# A Helical Minibinder on a STAS Domain

The surface covered by the binder is a largely helical patch on a STAS domain-containing protein from the Bacteroidota/Chlorobiota group. Leucine, valine and methionine side chains give it a nonpolar character, with serine, threonine, histidine and arginine among and around them. The binder is a minibinder of 73 residues.

Target sequence: MMVSHQNAKAASIQLGTNVLGGADAVEFSTLVRELGDKGVTTLVIDMSNVQIMNSSGLGMLVASLSTMRKFGGTVKFAAVPEKVQTLLTMTHLNSVFQMYPTTQEALDSQ

Starting binder sequence: DDDDDERLYRTIKEIKEKVREKGEEELEILVDILRMQYAAIMFLRNDPEYRPDYKKIKKHAKKLAKKLKKALK

Folding the sequences together gives this model.
């Protein structure tokens, strides 16, 4: 996972190839909370490298929305692969997350 | 409510075990979808902003669970 700061209130996290939960979910949740503590209110999840996602991986992403909401912020998705877009539609989560073609477009959005 | 969500959890657990015993790939995919829906409702259920999404996702999860139970008879 790679973190980039656009500014004091906006950051992005680039996910790895396998989003399967486990130890990665603990690391991810800690990182999201730390970003919120530092004042980040727009978190972009960059999925350009994602190849595999399971239910635990999706759960950690929904948990990140819950965490950011507690800090008065939100979570946006960027570069979502077709397989993950289908998964979001099949789970009826496609209306919960705003999706953008690129991380920069997500960061530039209102 | 919490009781309704607990019943859904137990139902999903039962379905998962039966589908694993059959080993049918298509049914296993549907179980994965059902488990993802359940994970989502557990994180959304206490957020007023996402209450409509929580209700919609839960309704679809219950419908899928019912379909899977019929297919496993």
């Amino acid at each position: 996972m790679m973190v980039s700061h656009q500014n004091a209130k906006a950051a992005s996290i680039q996910l790895g190839t396998n989003v399967l939960g486990g130890a990665d979910a603990v690391e991810f949740s800690t990182l999201v909370r730390e970003l919120g503590d530092k004042g980040v209110t727009t978190l972009v999840i960059d999925m350009s490298n994602v190849q595999i996602m399971n239910s635990s991986g999706l759960g950690m992403l929904v948990a990140s929305l819950s965490t950011m909401r507690k800090f008065g912020g939100t979570v946006k998705f960027a570069a979502v692969p077709e397989k993950v877009q289908t998964l979001l539609t099949m789970t009826h989560l496609n209306s919960v997350f705003q999706m953008y073609p690129t991380t920069q477009e997500a960061l530039d959005s209102q | 409510d919490d009781d309704d969500d607990e019943r859904l959890y137990r139902t999903i657990k039962e379905i998962k075990e039966k589908v694993r015993e059959k080993g049918e790939e298509e049914l296993e995919i549907l179980v994965d979808i059902l488990r993802m829906q359940y994970a989502a409702i557990m994180f959304l259920r206490n957020d007023p902003e996402y209450r409509p999404d929580y209700k919609k996702i839960k309704k679809h999860a219950k419908k899928l669970a019912k379909k899977l139970k019929k297919a496993l008879k």

At the start, the binder's second helix lies across target residues including L58, V62, L87, M90, T91 and L93. The loop that follows reaches the target's R69, and the third helix meets its H92, S95 and V96. All structures and binding effects described here are computed, not measured. Each trial alters the current lead, meaning the best design so far, and is judged against it.

## The second helix and the loop beyond it

The first trial makes the change L44F, and predicted binding is worse than that of the current lead, the starting design. L44, in the binder's second helix, rests against the target's V62. With phenylalanine there, the complex cannot be placed with confidence, so the new contacts are unknown. A rigid aromatic ring may fit poorly in a space that suits leucine.

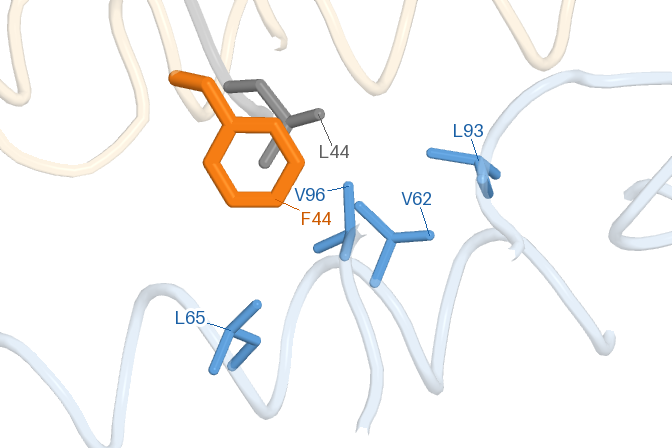
L44F beside target residues V62, L65, L93 and V96, with the old side chain in gray, the new one in orange and the target's residues in blue. The close-ups each come from a single predicted structure, whose polar contacts are dashed; the text goes by what most predictions agree on, which may be fewer bonds.

In the D47E variant, modelled recognition of the target is poorer. The binder's D47 sits in the loop and forms a salt bridge with the target's R69, whereas the variant has no reliable binding geometry. Glutamate keeps the charge and adds a methylene group, which suggests that reach or loop shape matters here as well as charge.

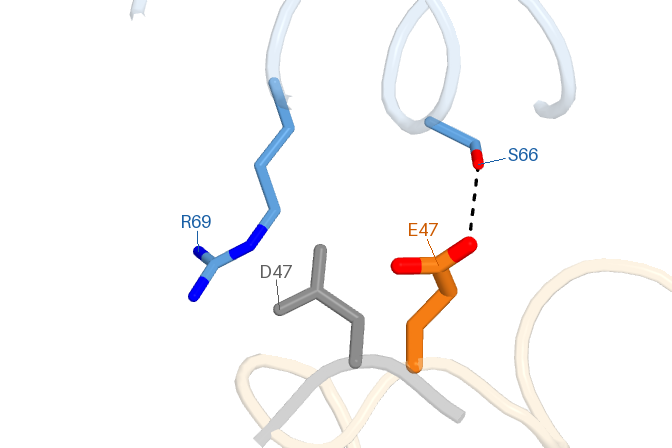
D47E with target residues S66 and R69.

The predicted outcome of Q37L is a loss of binding to the target. Q37, in the second helix, lies against the target's T91, and how the leucine variant docks is uncertain. Leucine is of similar size but cannot make hydrogen bonds, so a polar tip may be useful at this spot.

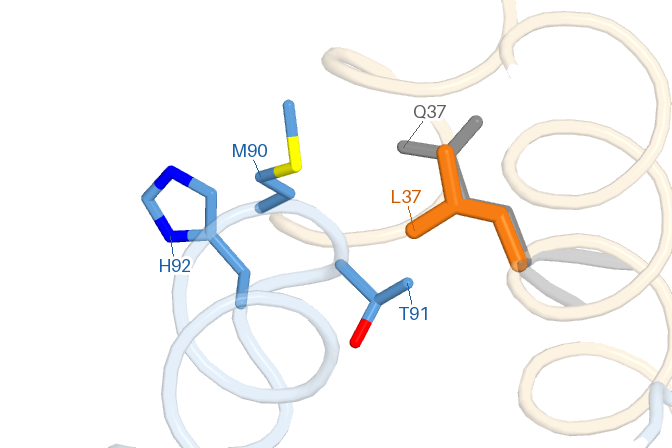
Q37L near target residues M90, T91 and H92.

The next trial pairs Q37R with L44E, and the prediction is a probable impairment. The original residues touch the target's T91 and V62, respectively, but the variant yields no trustworthy arrangement. A charge beside nonpolar V62 could be costly, as could a longer side chain at T91. The two effects cannot be separated.

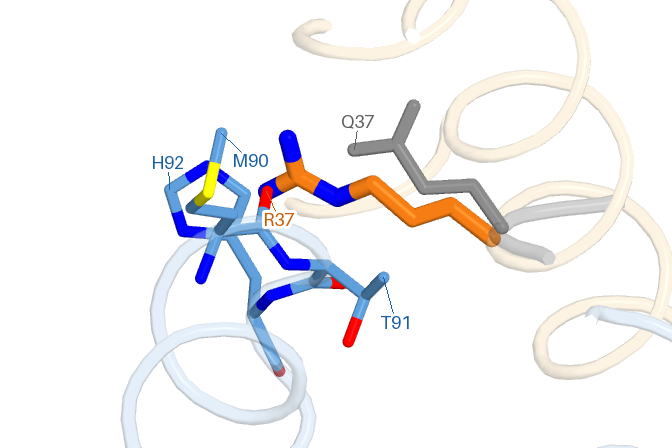
Q37R near target residues M90, T91 and H92, with the variant laid onto the earlier design's pose.

## The rim and the middle of the interface

Grafting D32H onto the current lead leaves its predicted grip about the same, and the change is not kept. In the second helix, D32 only grazes the target's S55, and histidine likewise grazes M53 and N54. Elsewhere, the binder's A39 settles against S55 and its D47 gains a hydrogen bond to S66, without evident benefit. Position 32 seems too peripheral for this exchange to matter.

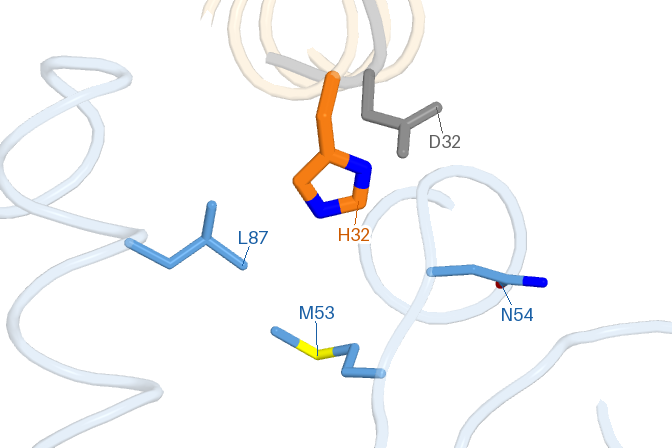
D32H with target residues M53, N54 and L87.

Carrying A40Y and F43H, the design is expected to be a weaker binder than the current lead. Both positions are in the second helix, where A40 meets the target's L93 and F43 covers V62 and A63. No dependable model of the variant complex emerges. Tyrosine could well crowd a site that holds only a methyl group, but the histidine may share the blame.

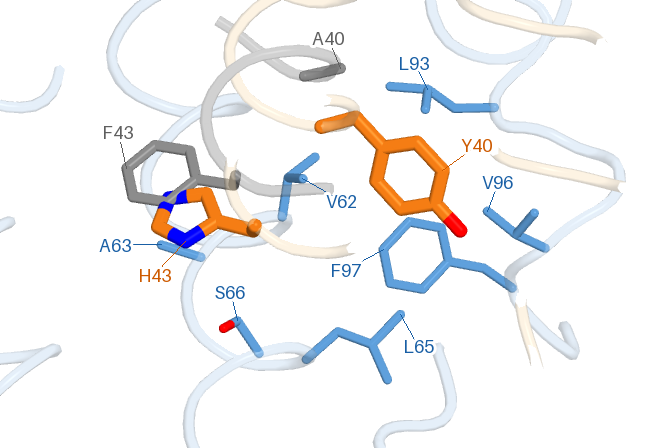
A40Y and F43H among target residues including V62, A63, S66, L93 and V96.

Predicted binding after K56S is on par with that of the current lead. K56, in the third helix, brushes the target's H92 and S95, while the shorter serine makes no lasting contact. The hydrogen bond from the binder's H60 to H92 also disappears. Lysine apparently contributes little in this design, though it stays in the lead.

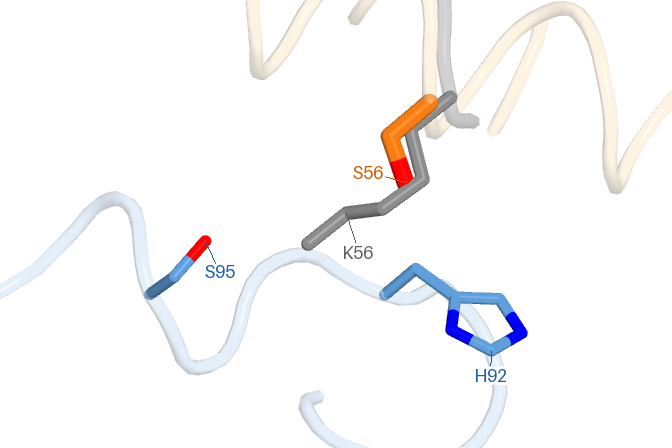
K56S with target residues H92 and S95.

In the R35K variant, computed recognition of the target is intact but no better, so arginine stays. Either side chain at this second-helix position makes only glancing contact with the target's S55. Keeping the positive charge at such a marginal site plausibly leaves the interface much as it was.

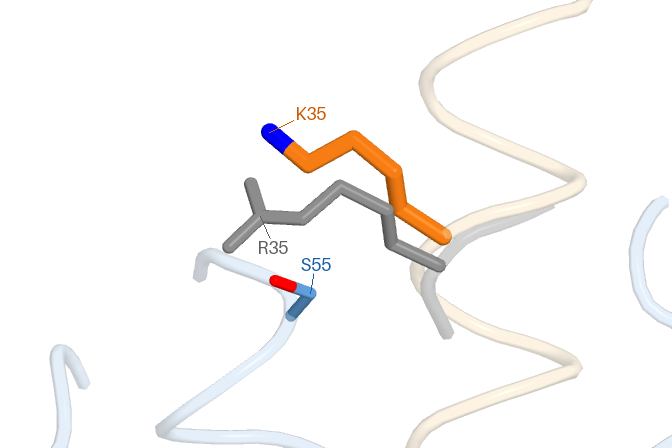
R35K beside target residue S55.

The modelled outcome of F43I together with Y50F is no real change in binding, and neither is carried forward. Isoleucine keeps the contacts with the target's V62 and A63 and adds G59. In the binder's loop, phenylalanine still lies on the target's L65 and V96 but lacks tyrosine's contact with R69. Neither the ring at 43 nor the hydroxyl at 50 appears essential, although opposing effects could be cancelling.

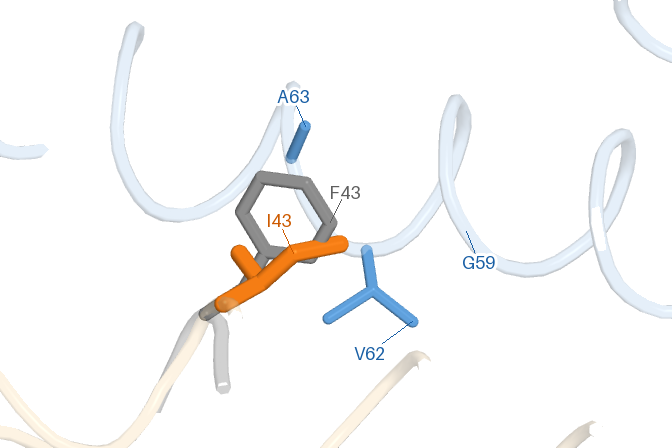
F43I with target residues G59, V62 and A63.

F43E is then tried alone, and the prediction is a large improvement that makes this variant the current lead. Like phenylalanine, glutamate lies against the target's V62 and A63, but it also reaches S66 and forms a hydrogen bond with it. The likely advantage is a side chain of two characters: its methylene groups cover nonpolar surface, while its carboxylate suits the polar surroundings beyond. Phenylalanine and isoleucine offer only the first.

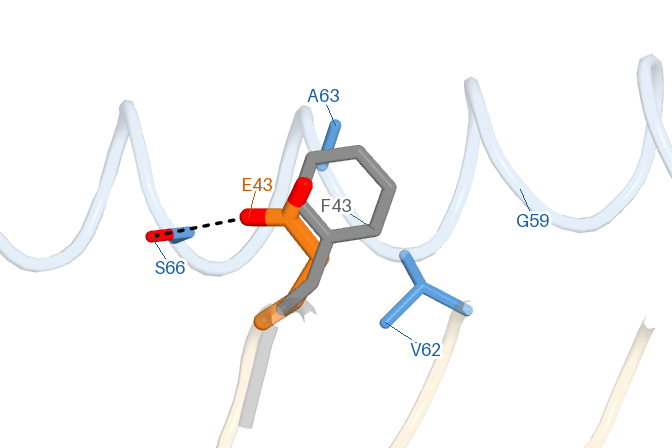
F43E with target residues G59, V62, A63 and S66.

## The third helix at the target's H92

Introducing H60Y into the current lead loosens its predicted grip on the target. The binder's H60 both leans on the target's H92 and hydrogen-bonds to it, and tyrosine keeps only the packing. Farther away, the binder's E43 loses its contact and hydrogen bond with S66, while L44 gains contact with V62. The larger ring may shift how the whole binder sits.

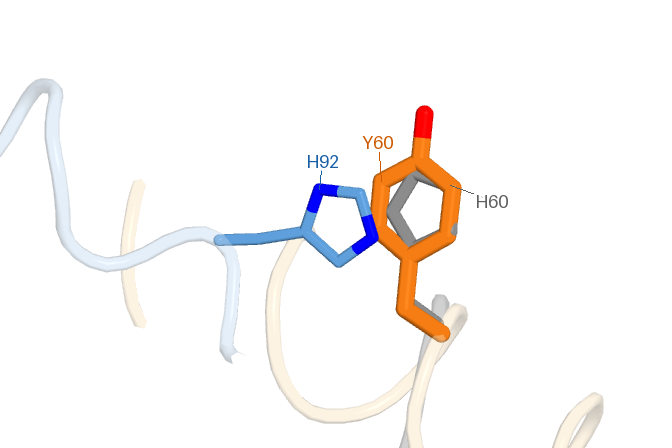
H60Y against target residue H92.

With H60E, the design is predicted to be a far weaker binder than the current lead. Glutamate also touches the target's H92 without the hydrogen bond. That loss is shared with tyrosine and came at no apparent cost in the K56S variant, so it cannot readily explain so large a drop. Histidine's compact, mostly neutral ring may simply suit the site better than either replacement.

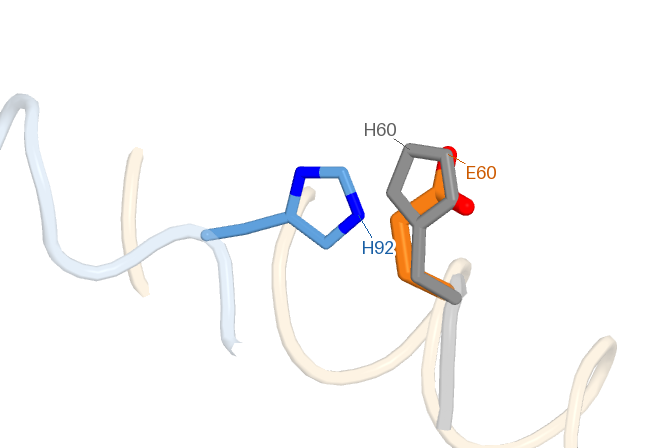
H60E against target residue H92.

## Along the second helix and across to the third

Predicted binding after I29L and N46K is better than that of the current lead, and both changes are carried forward. Neither original residue, both in the second helix, has a steady contact with the target. L29 now just reaches the target's M90, and K46 still makes no stable contact.

The larger differences lie elsewhere. The binder's Q37 gains a hydrogen bond to the backbone of T91, A39 meets S55, and E43 meets G59. Meanwhile E43 lets go of S66, hydrogen bond included, and Y50 leaves R69. The helix may be seating itself differently, but neither change can be credited alone. The E43 bond to S66 is evidently not required for a favorable prediction.

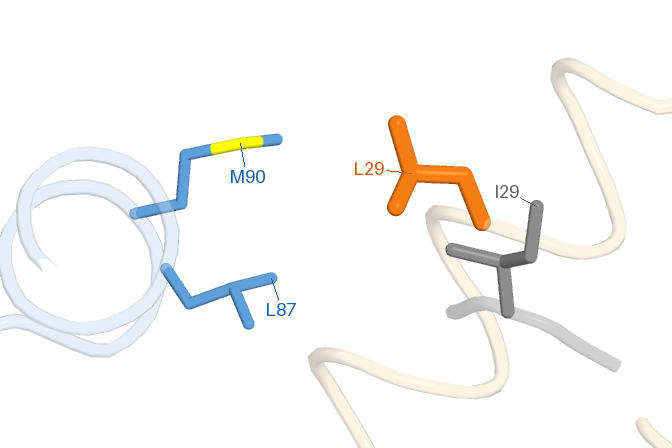
I29L near target residues L87 and M90.

In the A39R variant, modelled recognition of the target is far poorer. A39 sits against the target's S55, and arginine keeps that contact while adding a hydrogen bond to S56. The binder's L29 also rests more fully on M90, but E43 loses G59. A long, charged side chain may wedge the helix away from a close approach, at a cost that the new hydrogen bond does not repay.

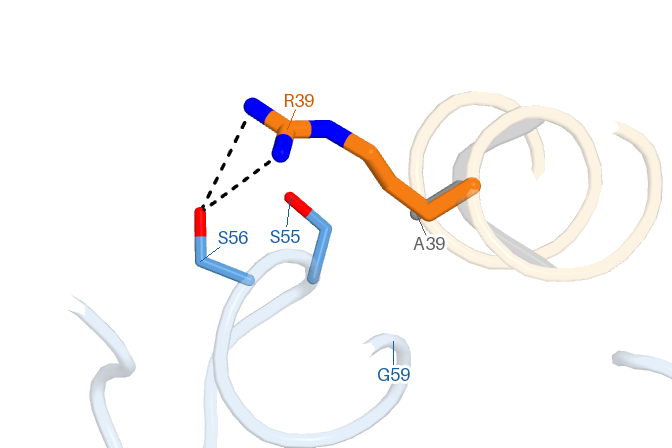
A39R with target residues S55, S56 and G59.

The computed outcome of Q37R with D53S is a large loss of binding. Arginine still lies on the target's T91, but its hydrogen bond goes to the backbone of M90 instead of T91. In the third helix, D53 rests on the target's V96, which serine hardly reaches.

Other binder contacts are rearranged too: I33 leaves T91, D47 loses its packing on S66, and K56 loses the hydrogen bond it makes to S95 in the current lead. Y50 regains R69 and H60 regains its bond to H92. Either change could be responsible, although every variant so far that replaces Q37 is predicted to fare worse.

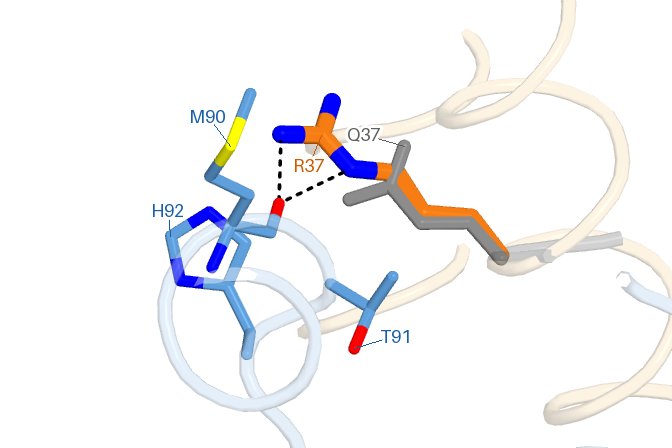
Q37R with target residues M90, T91 and H92.

For K56R, the prediction is a probable improvement, and the variant becomes the current lead. Lysine hydrogen-bonds to the target's S95. Arginine keeps that bond and adds one to the backbone of H92, presumably because its broad guanidinium group can serve both partners at once. This fits the neutral result with serine, which removed only a glancing contact.

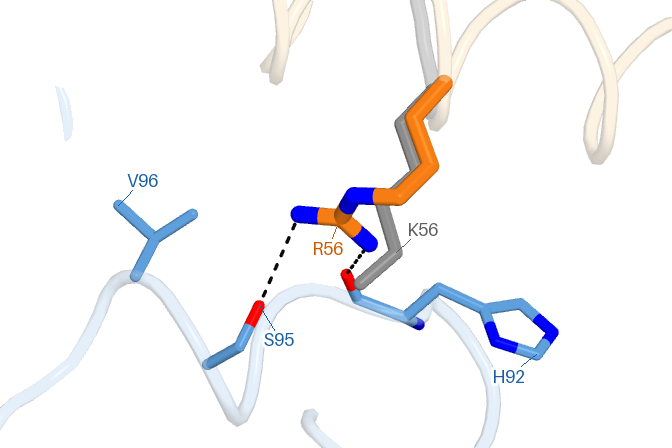
K56R with target residues H92, S95 and V96.

## The assembled interface

The best design overall carries I29L, F43E, N46K and K56R. It is predicted to bind far better than the starting design, and its interface is modelled with confidence.

Final binder sequence: DDDDDERLYRTIKEIKEKVREKGEEELELLVDILRMQYAAIMELRKDPEYRPDYKRIKKHAKKLAKKLKKALK

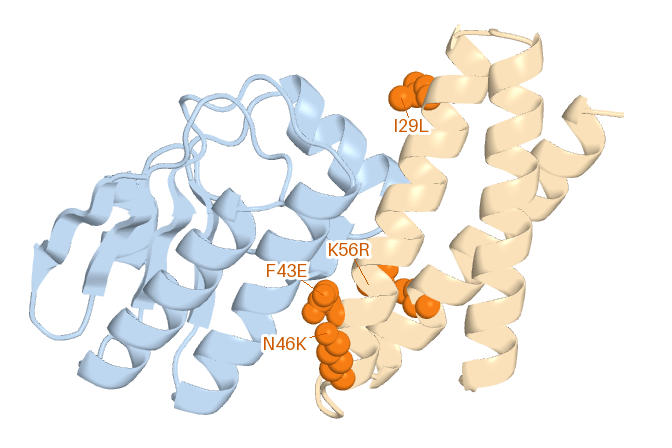
The whole final complex, with the target in pale blue, the binder in pale orange and the side chains that differ from the start as orange spheres.

The predictions favor a closely fitted, nonpolar center. The binder's M36 spans the target's N54, S55, L58, L87 and T91, while I33 covers M90 and T91 and I57 covers H92 and L93. These binder positions were never varied, so their importance is inferred from contacts alone. Alanine appears to suit position 39 against S55 and position 40 against L93, and leucine suits position 44 against V62.

Around this center, the models prefer polar side chains of the right reach. The binder needs glutamate at 43 across G59, V62 and A63, glutamine at 37 for the T91 backbone, and aspartate at 47 for S66 and R69. On the third helix, arginine at 56 bridges H92 and S95, and histidine at 60 rests on H92. Positions 32 and 35 tolerate the replacements tried.

The predictions argue against extra bulk at 39 and 44, and possibly at 40, against lengthening the acid at 47, and against replacing Q37 or H60. On this surface, an added hydrogen bond seems to help only when the side chain that makes it also fits.